# Exploring a nanobody against a DUF2285 domain-containing protein

Target, a DUF2285 domain-containing protein from Sphingomonadaceae: MPCTVFEVRRLAPEASVATRYDQQHFVTYARLLSAERAGADWREAASSILLCDVDRDPDGSRQCWESHLARAHWVVGA

Starting nanobody, numbered sequentially along its chain: EVQLVESGGGLVQAGGSLRLSCVASGITIRDSLLAWYRQPPGNERDWVATISPRGIFYADSVKGRFTVSRDNAKNTLYLQMNSLEPEDTATYYCWDILRDIWGQGTLVTVSS

This is the structural model for those sequences.
């Protein structure tokens, strides 16, 4: 995969159209969806894909993971 | 099995136009997250454009000159390239982001 690293915000966008942020994070979204299909633990996905510090901020990490996963599903039309 | 096959590359003079095709099988173009990338000789692959069910995005270097479109009936993604410059010389690839599947590429050479 192409390697371009963009800053992950605490919450993904909720706009009704795809945004520049979404474009920058399509690979991130694909990884989240793949991890979900593989049954990965949300803590591992949040830390490895979204680069959250789950131990230091478990509630924030959960919100970050939930928002980005929901956005990923919306982007692919699910 | 998912396959992407690019075609339409060739030699064109600067200022010219070319249309690339990416024919998909095993997926439905309308429901897919697809991108065009290009690899100039001796360089890394550069992002060109992305098409998703929710919108189309372009790299700044091609915005206004390149247009992505699709034909759902033919399950084909197009890249219309206008006002070509020698710097656009590259092998152009179609990429299924979700499945991490690349086509074989099609070479575009823009002569000055």
């Amino acid at each position: 995969m192409p390697c371009t690293v963009f800053e992950v915000r605490r919450l993904a966008p909720e706009a009704s159209v795809a945004t520049r942020y979404d474009q920058q994070h399509f690979v991130t979204y694909a990884r989240l969806l793949s991890a979900e299909r593989a049954g990965a633990d949300w803590r591992e996905a949040a830390s490895s894909i979204l680069l959250c510090d789950v131990d230091r901020d478990p509630d924030g990490s959960r919100q970050c993971w939930e928002s980005h996963l929901a956005r990923a599903h919306w982007v692919v039309g699910a | 099995e998912v396959q992407l096959v690019e075609s339409g590359g060739g030699l064109v003079q600067a200022g010219g136009s070319l249309r690339l095709s990416c024919v998909a099988s095993g997926i439905t173009i309308r429901d897919s997250l697809l991108a065009w990338y290009r690899q100039p000789p001796g360089n890394e692959r550069d992002w060109v454009a992305t098409i998703s069910p929710r919108g189309i995005f372009y790299a700044d270097s091609v915005k206004g000159r390149f247009t992505v479109s699709r034909d759902n009936a033919k399950n084909t993604l197009y890249l219309q390239m206008n006002s070509l410059e020698p710097e656009d010389t590259a092998t152009y690839y179609c990429w299924d982001i979700l499945r991490d599947i690349w086509g074989q590429g099609t070479l575009v050479t823009v002569s000055s």

Every structure and binding effect here is a computer prediction, not a measurement.

## Design 1

Q: Where does the binder replacement Asp31→Tyr belong: stronger binder, weaker binder, or no change?

A: Weaker binder, by prediction, so the starting design remains the current lead. Neither side chain at this CDR1 position keeps steady contact with the target, so contacts do not explain the loss.

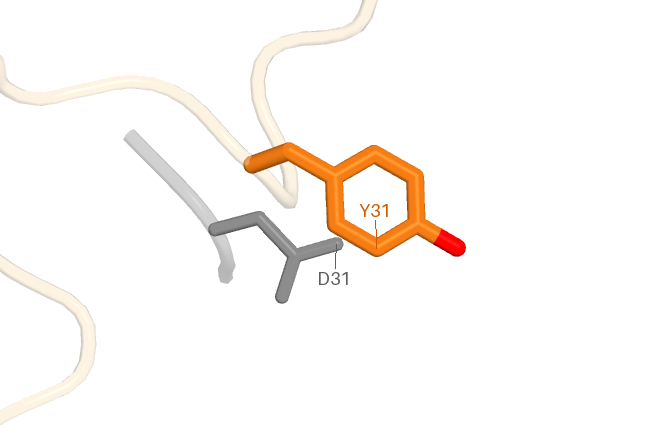
Asp31→Tyr, with the old side chain gray and the new one orange; target residues, blue in close-ups, are too distant to appear. Only one of the repeated predictions is pictured each time, with dashes for its possible hydrogen bonds; the text goes by what most predictions agree on, which may be fewer bonds.

## Design 2

Q: Might Phe57→Pro make this a weaker binder?

A: Yes, it is predicted to be far weaker. In CDR2, Phe57 lies against target Ala18, Thr19, Gln23 and Phe26, whereas the variant cannot be placed reliably. Proline probably covers too little of this patch and may distort the backbone.

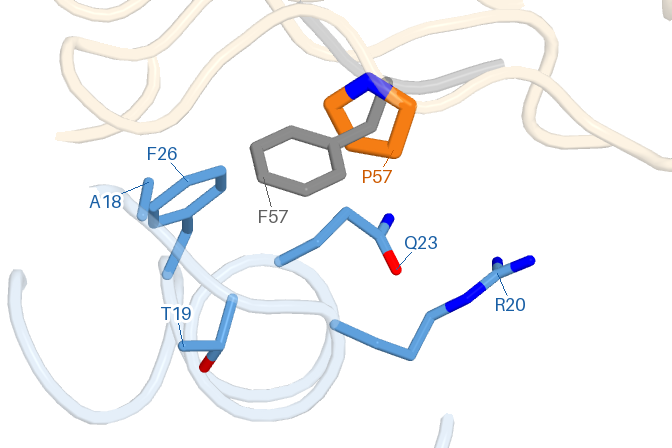
Phe57→Pro, overlaid on the earlier pose beside target Ala18, Thr19, Gln23 and Phe26.

## Design 3

Q: Does Leu33→Val/Pro53→Ala/Arg54→Lys bind more tightly or more loosely than the current lead?

A: Far more loosely, the prediction says. Binder Leu33 meets target Phe26, and Pro53 meets target Val76. Arg54 rests against target Trp74 and Val75, hydrogen-bonding to the Trp74 backbone. With all three side chains smaller, no dependable bound arrangement emerges, but no single replacement can be blamed.

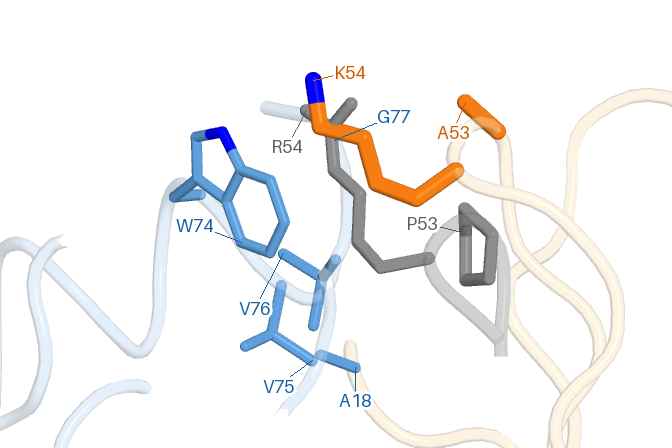
Pro53→Ala/Arg54→Lys beside target Trp74, Val75 and Val76.

## Design 4

Q: Does Asp31→Ser/Phe57→Tyr/Leu98→Met tend to improve or spoil binding?

A: It spoils predicted binding badly. Asp31 has no stable partner, but Phe57 covers the patch around target Gln23, and Leu98 in CDR3 contacts target Ala30 and Val76. The variant's placement is uncertain. The added hydroxyl or the flexible methionine could disturb those fits, though the three effects cannot be separated.

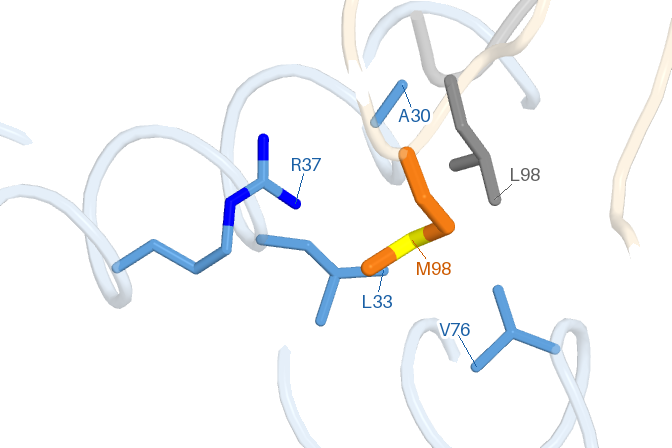
Leu98→Met among target Ala30, Leu33, Arg37 and Val76.

## Design 5

Q: Would you keep Ser52→Gly or drop it?

A: Drop it; modelled binding suffers greatly. Ser52 in CDR2 only grazes target Phe26, yet the variant finds no convincing position on the target. So slight a contact hardly explains this; glycine may make the loop too flexible.

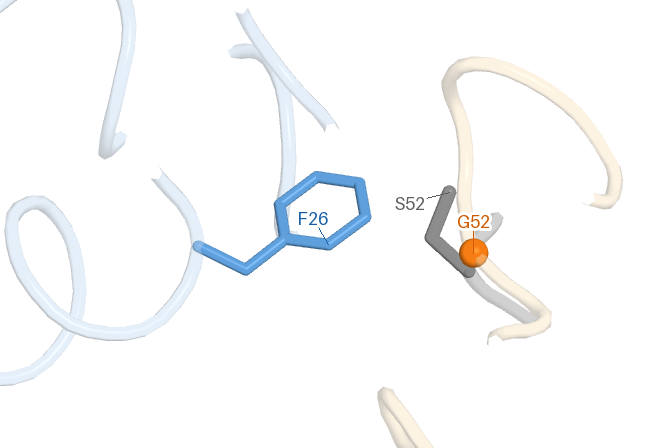
Ser52→Gly, overlaid on the earlier pose near target Phe26.

## Design 6

Q: Which bin fits Leu33→Tyr: stronger binder, weaker binder, or no change?

A: A much weaker binder, as computed. Binder Leu33 in CDR1 sits against target Phe26, and with tyrosine no reliable complex emerges. A rigid ring with a polar tip may fit this hydrophobic spot poorly.

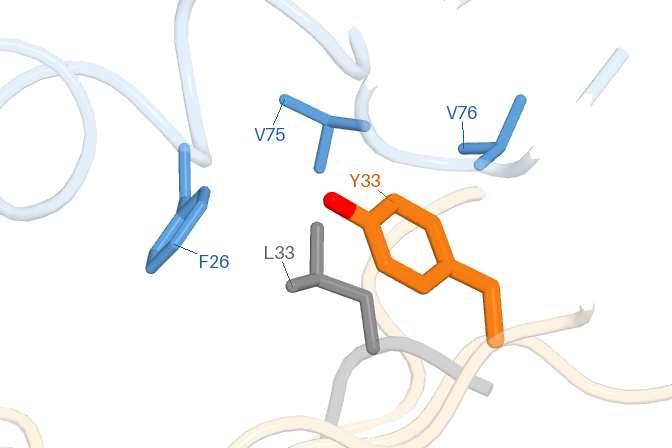
Leu33→Tyr facing target Phe26, Val75 and Val76.

## Design 7

Q: Could you tell me whether Ile97→Thr weakens the binder?

A: Yes, weaker binding is expected. Ile97 in CDR3 nestles against target Phe26 and Val27, while threonine merely brushes those two and Ala30. Its hydroxyl is probably a poor match for this nonpolar face of a target helix.

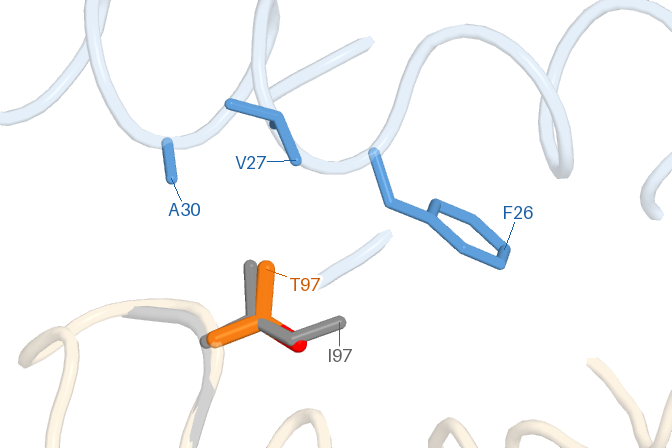
Ile97→Thr beside target Phe26, Val27 and Ala30.

## Design 8

Q: Would you say Ser52→Tyr binds more tightly or more loosely than the current lead?

A: Neither; it is predicted to bind about as well and is not adopted. Where serine skims target Phe26, tyrosine leans on target Phe26 and Ala18 and hydrogen-bonds to the Ala18 backbone. Binder Arg54 trades its packing against target Val75 for a hydrogen bond to that residue's backbone. New contacts need not bring a net gain.

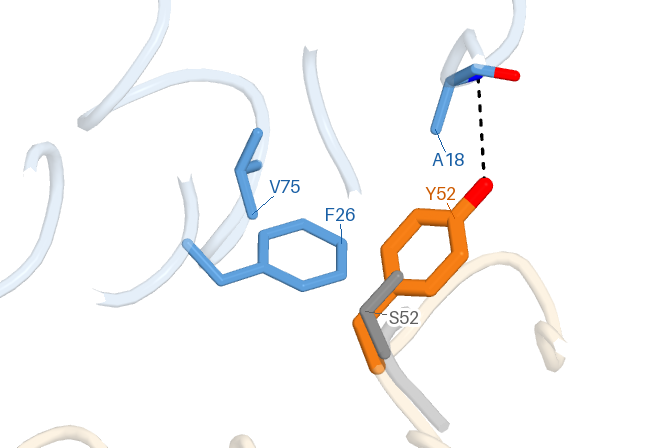
Ser52→Tyr with target Ala18, Phe26 and Val75.

## Design 9

Q: Is Gly55→Ala likely to improve binding or spoil it?

A: It greatly improves predicted binding and becomes the current lead. Glycine has no lasting contact, while alanine lightly touches target Ala18 and Val75. Binder Ser52 gains a hydrogen bond to the target Val75 backbone, framework Trp47 reaches target Phe26, and Phe57 exchanges target Phe26 for Asp22. Alanine restricts backbone motion, so it may settle CDR2 into a shape that serves its neighbours.

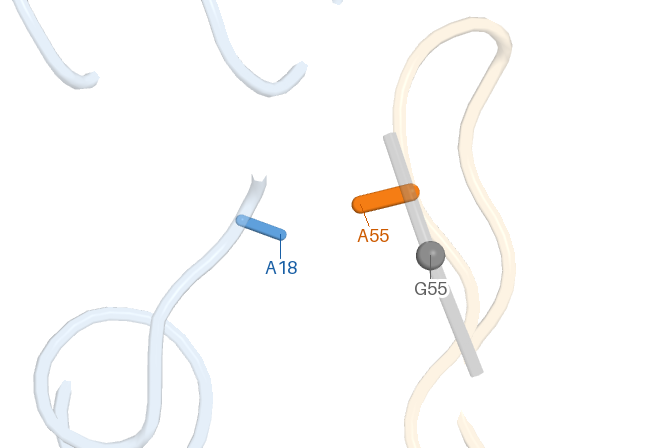
Gly55→Ala near target Ala18.

## Design 10

Q: Should Leu98→Phe be kept or dropped?

A: Drop it; computed binding falls sharply. In the current lead, Leu98 lies against target Ala30 and Leu33, and its backbone hydrogen-bonds to target Ser34. Phenylalanine keeps the packing but loses the bond. Binder Phe57 also leaves target Asp22, and Ile97 leaves target Ala30, suggesting that the ring nudges the binder out of position.

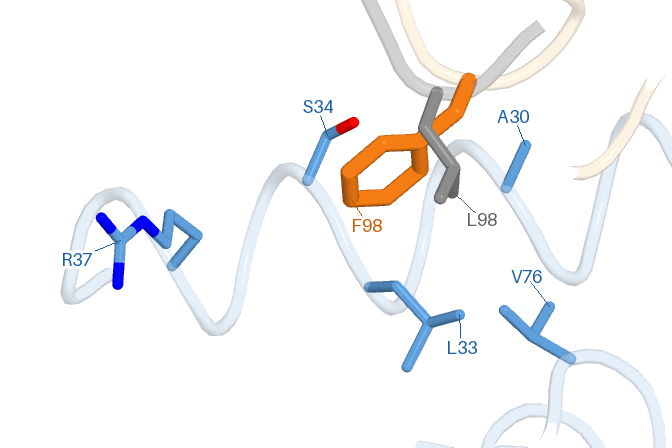
Leu98→Phe beside target Ala30, Leu33 and Ser34.

## Design 11

Q: How would you sort Pro53→Lys: stronger binder, weaker binder, or no change?

A: Stronger binder, by prediction, so Lys53 joins Ala55 in the current lead. Proline rests on target Val76; lysine forms a backbone-to-backbone hydrogen bond with it and lies against target Gly77. Binder Leu33 and Ser52 gain contact with target Val76, and Phe57 regains target Phe26. Proline lacks a backbone NH, so supplying one may matter more than the added charge.

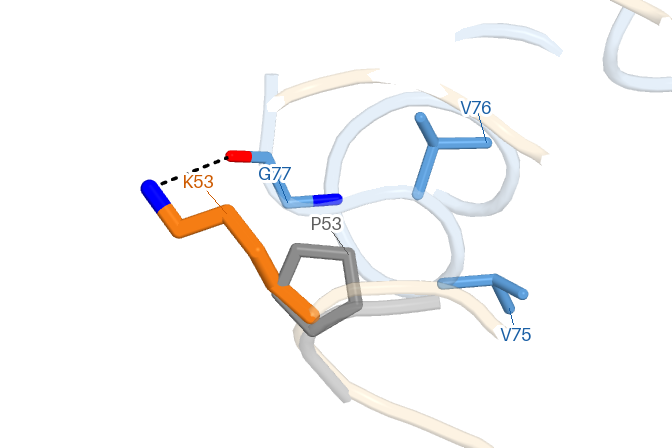
Pro53→Lys alongside target Val75, Val76 and Gly77.

## Design 12

Q: I wonder, does Ser52→Val make a weaker binder?

A: Yes, it is modelled as weaker. Serine contacts target Val76 and hydrogen-bonds to the Val75 backbone; valine touches both but has no hydroxyl for that bond. Binder Leu33 and Phe57 also lose target Phe26. New contacts, from binder Leu33 to target Ala30 and from Lys53 to target Val75 and Val76, apparently do not compensate.

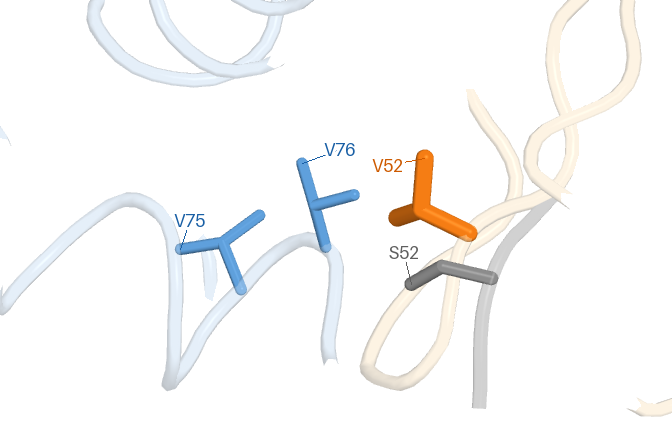
Ser52→Val next to target Val75 and Val76.

## Design 13

Q: Does Ser32→Thr hold the target more tightly or more loosely than the current lead does?

A: Neither; predicted binding is about equal, and the current lead stands. Both residues just brush target Val76, so the extra methyl group seems to add little.

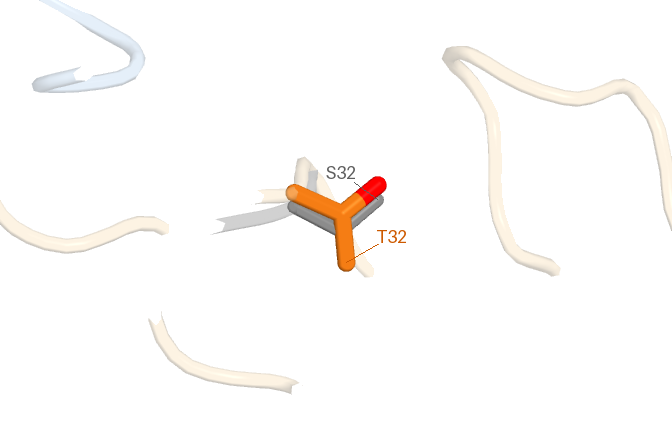
Ser32→Thr, with no target residue near enough to draw.

## Design 14

Q: Could you let me know whether Leu98→His improves or spoils binding?

A: It is expected to spoil it severely. Histidine retains leucine's contacts with target Ala30 and Leu33, and hydrogen-bonds to target Ser34 and Arg37 in place of the bond from leucine's backbone to Ser34. These contacts do not explain the loss. As with phenylalanine, a flat ring may suit the site less than a branched aliphatic chain.

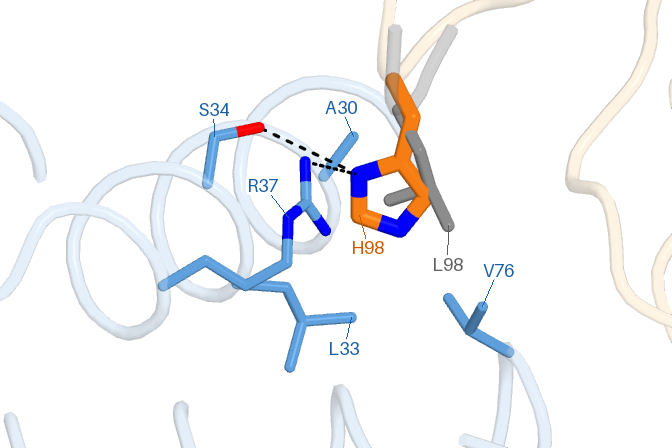
Leu98→His among target Ala30, Leu33, Ser34 and Arg37.

## Design 15

Q: Would you keep or drop Leu33→Phe/Lys53→Ser/Arg54→Ile?

A: Drop it; predicted binding suffers heavily. Binder Phe33 preserves leucine's contacts with target Phe26 and Val76. Ser53 still hydrogen-bonds to the target Val76 backbone but loses the backbone pairing and the contact with target Gly77. Ile54 touches target Trp74 without arginine's hydrogen bond or its reach to Val75. Binder Phe57 and Ile97 lose target Asp22 and Phe26, respectively. A loosened CDR2 is a plausible cause, although no replacement is tested alone.

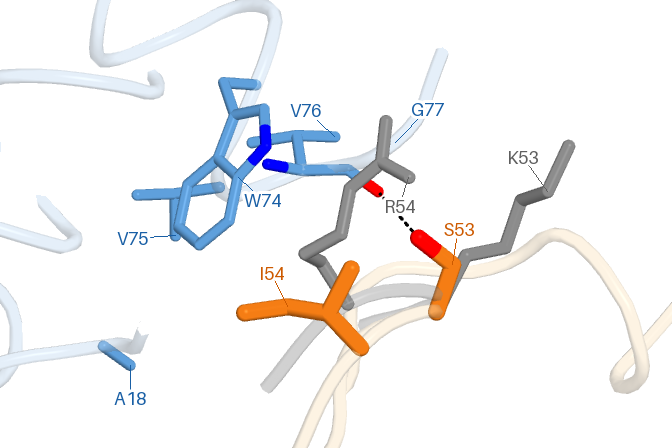
Lys53→Ser/Arg54→Ile along target Trp74, Val75, Val76 and Gly77.

## Design 16

Q: Does Ser52→Phe go under stronger binder, weaker binder, or no change?

A: A far weaker binder, as modelled. Serine bonds to the target Val75 backbone and touches Val76, whereas the variant has no trustworthy placement. Tyrosine is tolerated here in design 8, but that precedes Ala55 and Lys53; the loop may now depend on serine's bond and lack room for a ring.

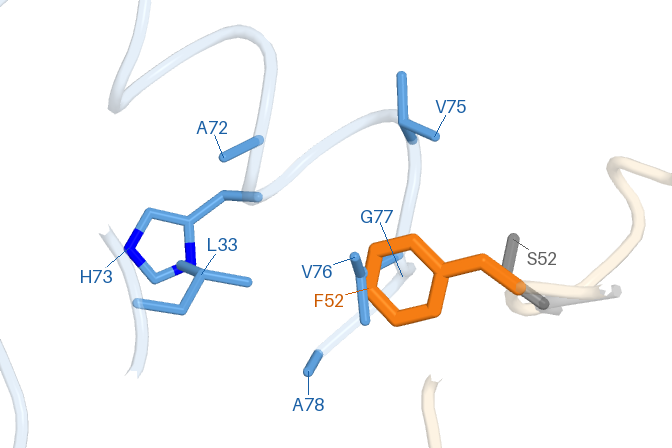
Ser52→Phe, overlaid on the earlier pose near target Val75, Val76 and Gly77.

## Design 17

Q: Would Ser32→Thr/Leu33→Met/Ile97→Ala tend to improve or spoil binding?

A: It improves computed binding, and all three replacements enter the current lead. Thr32 grazes target Val76 as serine does, and binder Met33 keeps leucine's partners, target Phe26 and Val76. Ala97 gives up isoleucine's packing against target Phe26 and Ala30 for light touches on Met1, Ala30 and Ser34.

Elsewhere, binder Arg54 gains a backbone-to-backbone hydrogen bond with target Val75, and Leu98 reaches target Val76, although Arg99 approaches the likewise positive target Arg37. Flexible methionine and small alanine may let the loops settle better. Ser32→Thr alone is neutral in design 13, but the other two are not isolated, so the credit goes to the combination.

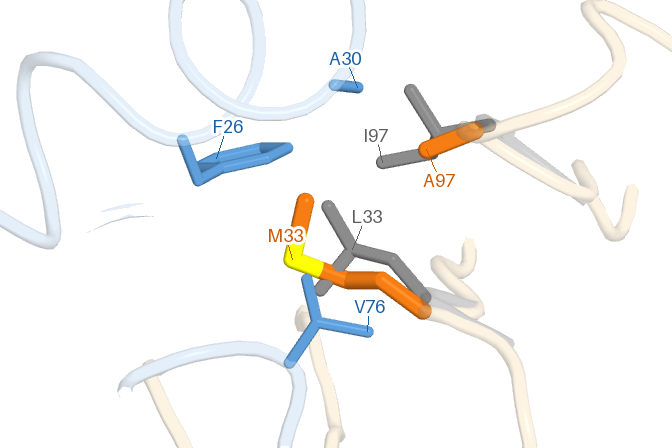
Leu33→Met/Ile97→Ala with target Phe26, Ala30 and Val76.

## Design 18

Q: Might you tell me whether Phe57→Ile gives a weaker binder?

A: Yes, far weaker in the prediction. Phe57 spans target Ala18, Asp22, Gln23 and Phe26, and the isoleucine variant yields no credible bound position. Hydrophobicity alone seems insufficient; this patch probably needs the broad, flat ring.

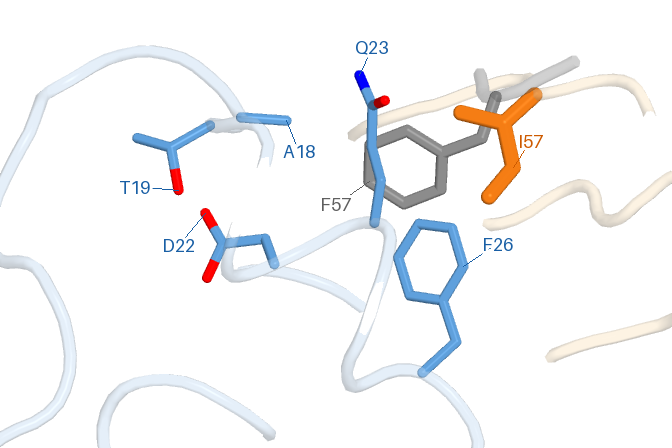
Phe57→Ile beside target Ala18, Asp22, Gln23 and Phe26.

## Design 19

Q: Is Ala97→Pro one to keep or to drop?

A: Either way; predicted binding hardly shifts, and alanine stays. Proline replaces alanine's light touches with firmer contact on target Ala30, and binder Ala35 meets target Phe26. Losses may offset this: binder Lys53 and Arg54 give up hydrogen bonds to the backbones of target Gly77 and Trp74, respectively, and Phe57 parts from target Phe26.

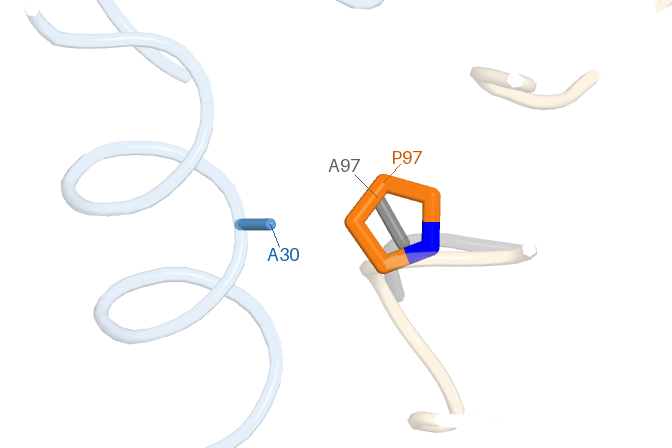
Ala97→Pro near target Ala30.

## The final design

The best overall is design 17, which carries Ser32→Thr/Leu33→Met/Pro53→Lys/Gly55→Ala/Ile97→Ala. It is predicted to bind far better than the starting nanobody, through a confidently modelled interface.

Final sequence: EVQLVESGGGLVQAGGSLRLSCVASGITIRDTMLAWYRQPPGNERDWVATISKRAIFYADSVKGRFTVSRDNAKNTLYLQMNSLEPEDTATYYCWDALRDIWGQGTLVTVSS

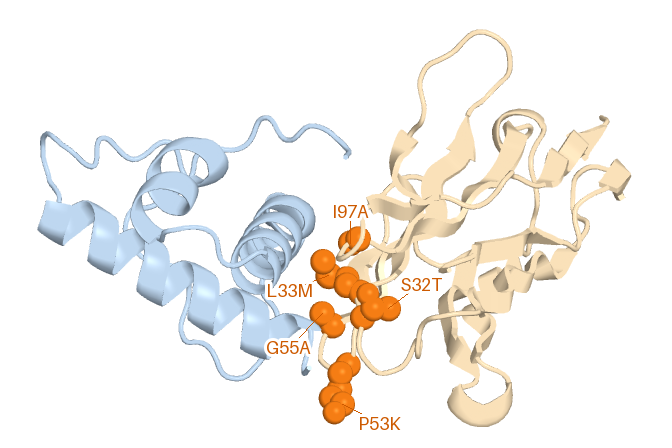
The whole final complex, with the target pale blue, the binder pale orange and side chains that differ from the start as orange spheres.

## What this target wants from a binder

The predictions favor a CDR2 that hydrogen-bonds to the target backbone from Trp74 to Gly77. Binder Ser52 supplies a small polar side chain, Lys53 a backbone able to pair, and Arg54 both packing and hydrogen bonds. Alanine at binder position 55 gives the largest predicted gain, probably by steadying this loop.

They also favor well-fitted nonpolar side chains around target Phe26 and Ala30: the plain aromatic ring of binder Phe57, methionine or leucine at position 33, and leucine at 98. Binder Trp47 and Thr50 help cover target Phe26. Binder position 97 accepts small nonpolar alanine or proline in the final setting, and 32 takes serine or threonine. Binder Tyr37, Trp95, Asp100 and Trp102 surround target Met1 and Pro2, but their tolerance for change is untested.

In the binder, the predictions argue against proline or isoleucine at 57, phenylalanine or histidine at 98, tyrosine at 31 or 33, threonine at 97, and glycine at 52. Once Ser52 bonds to the target backbone, they also disfavor valine or phenylalanine there. Overall, they favor close fit and backbone hydrogen bonding over added bulk.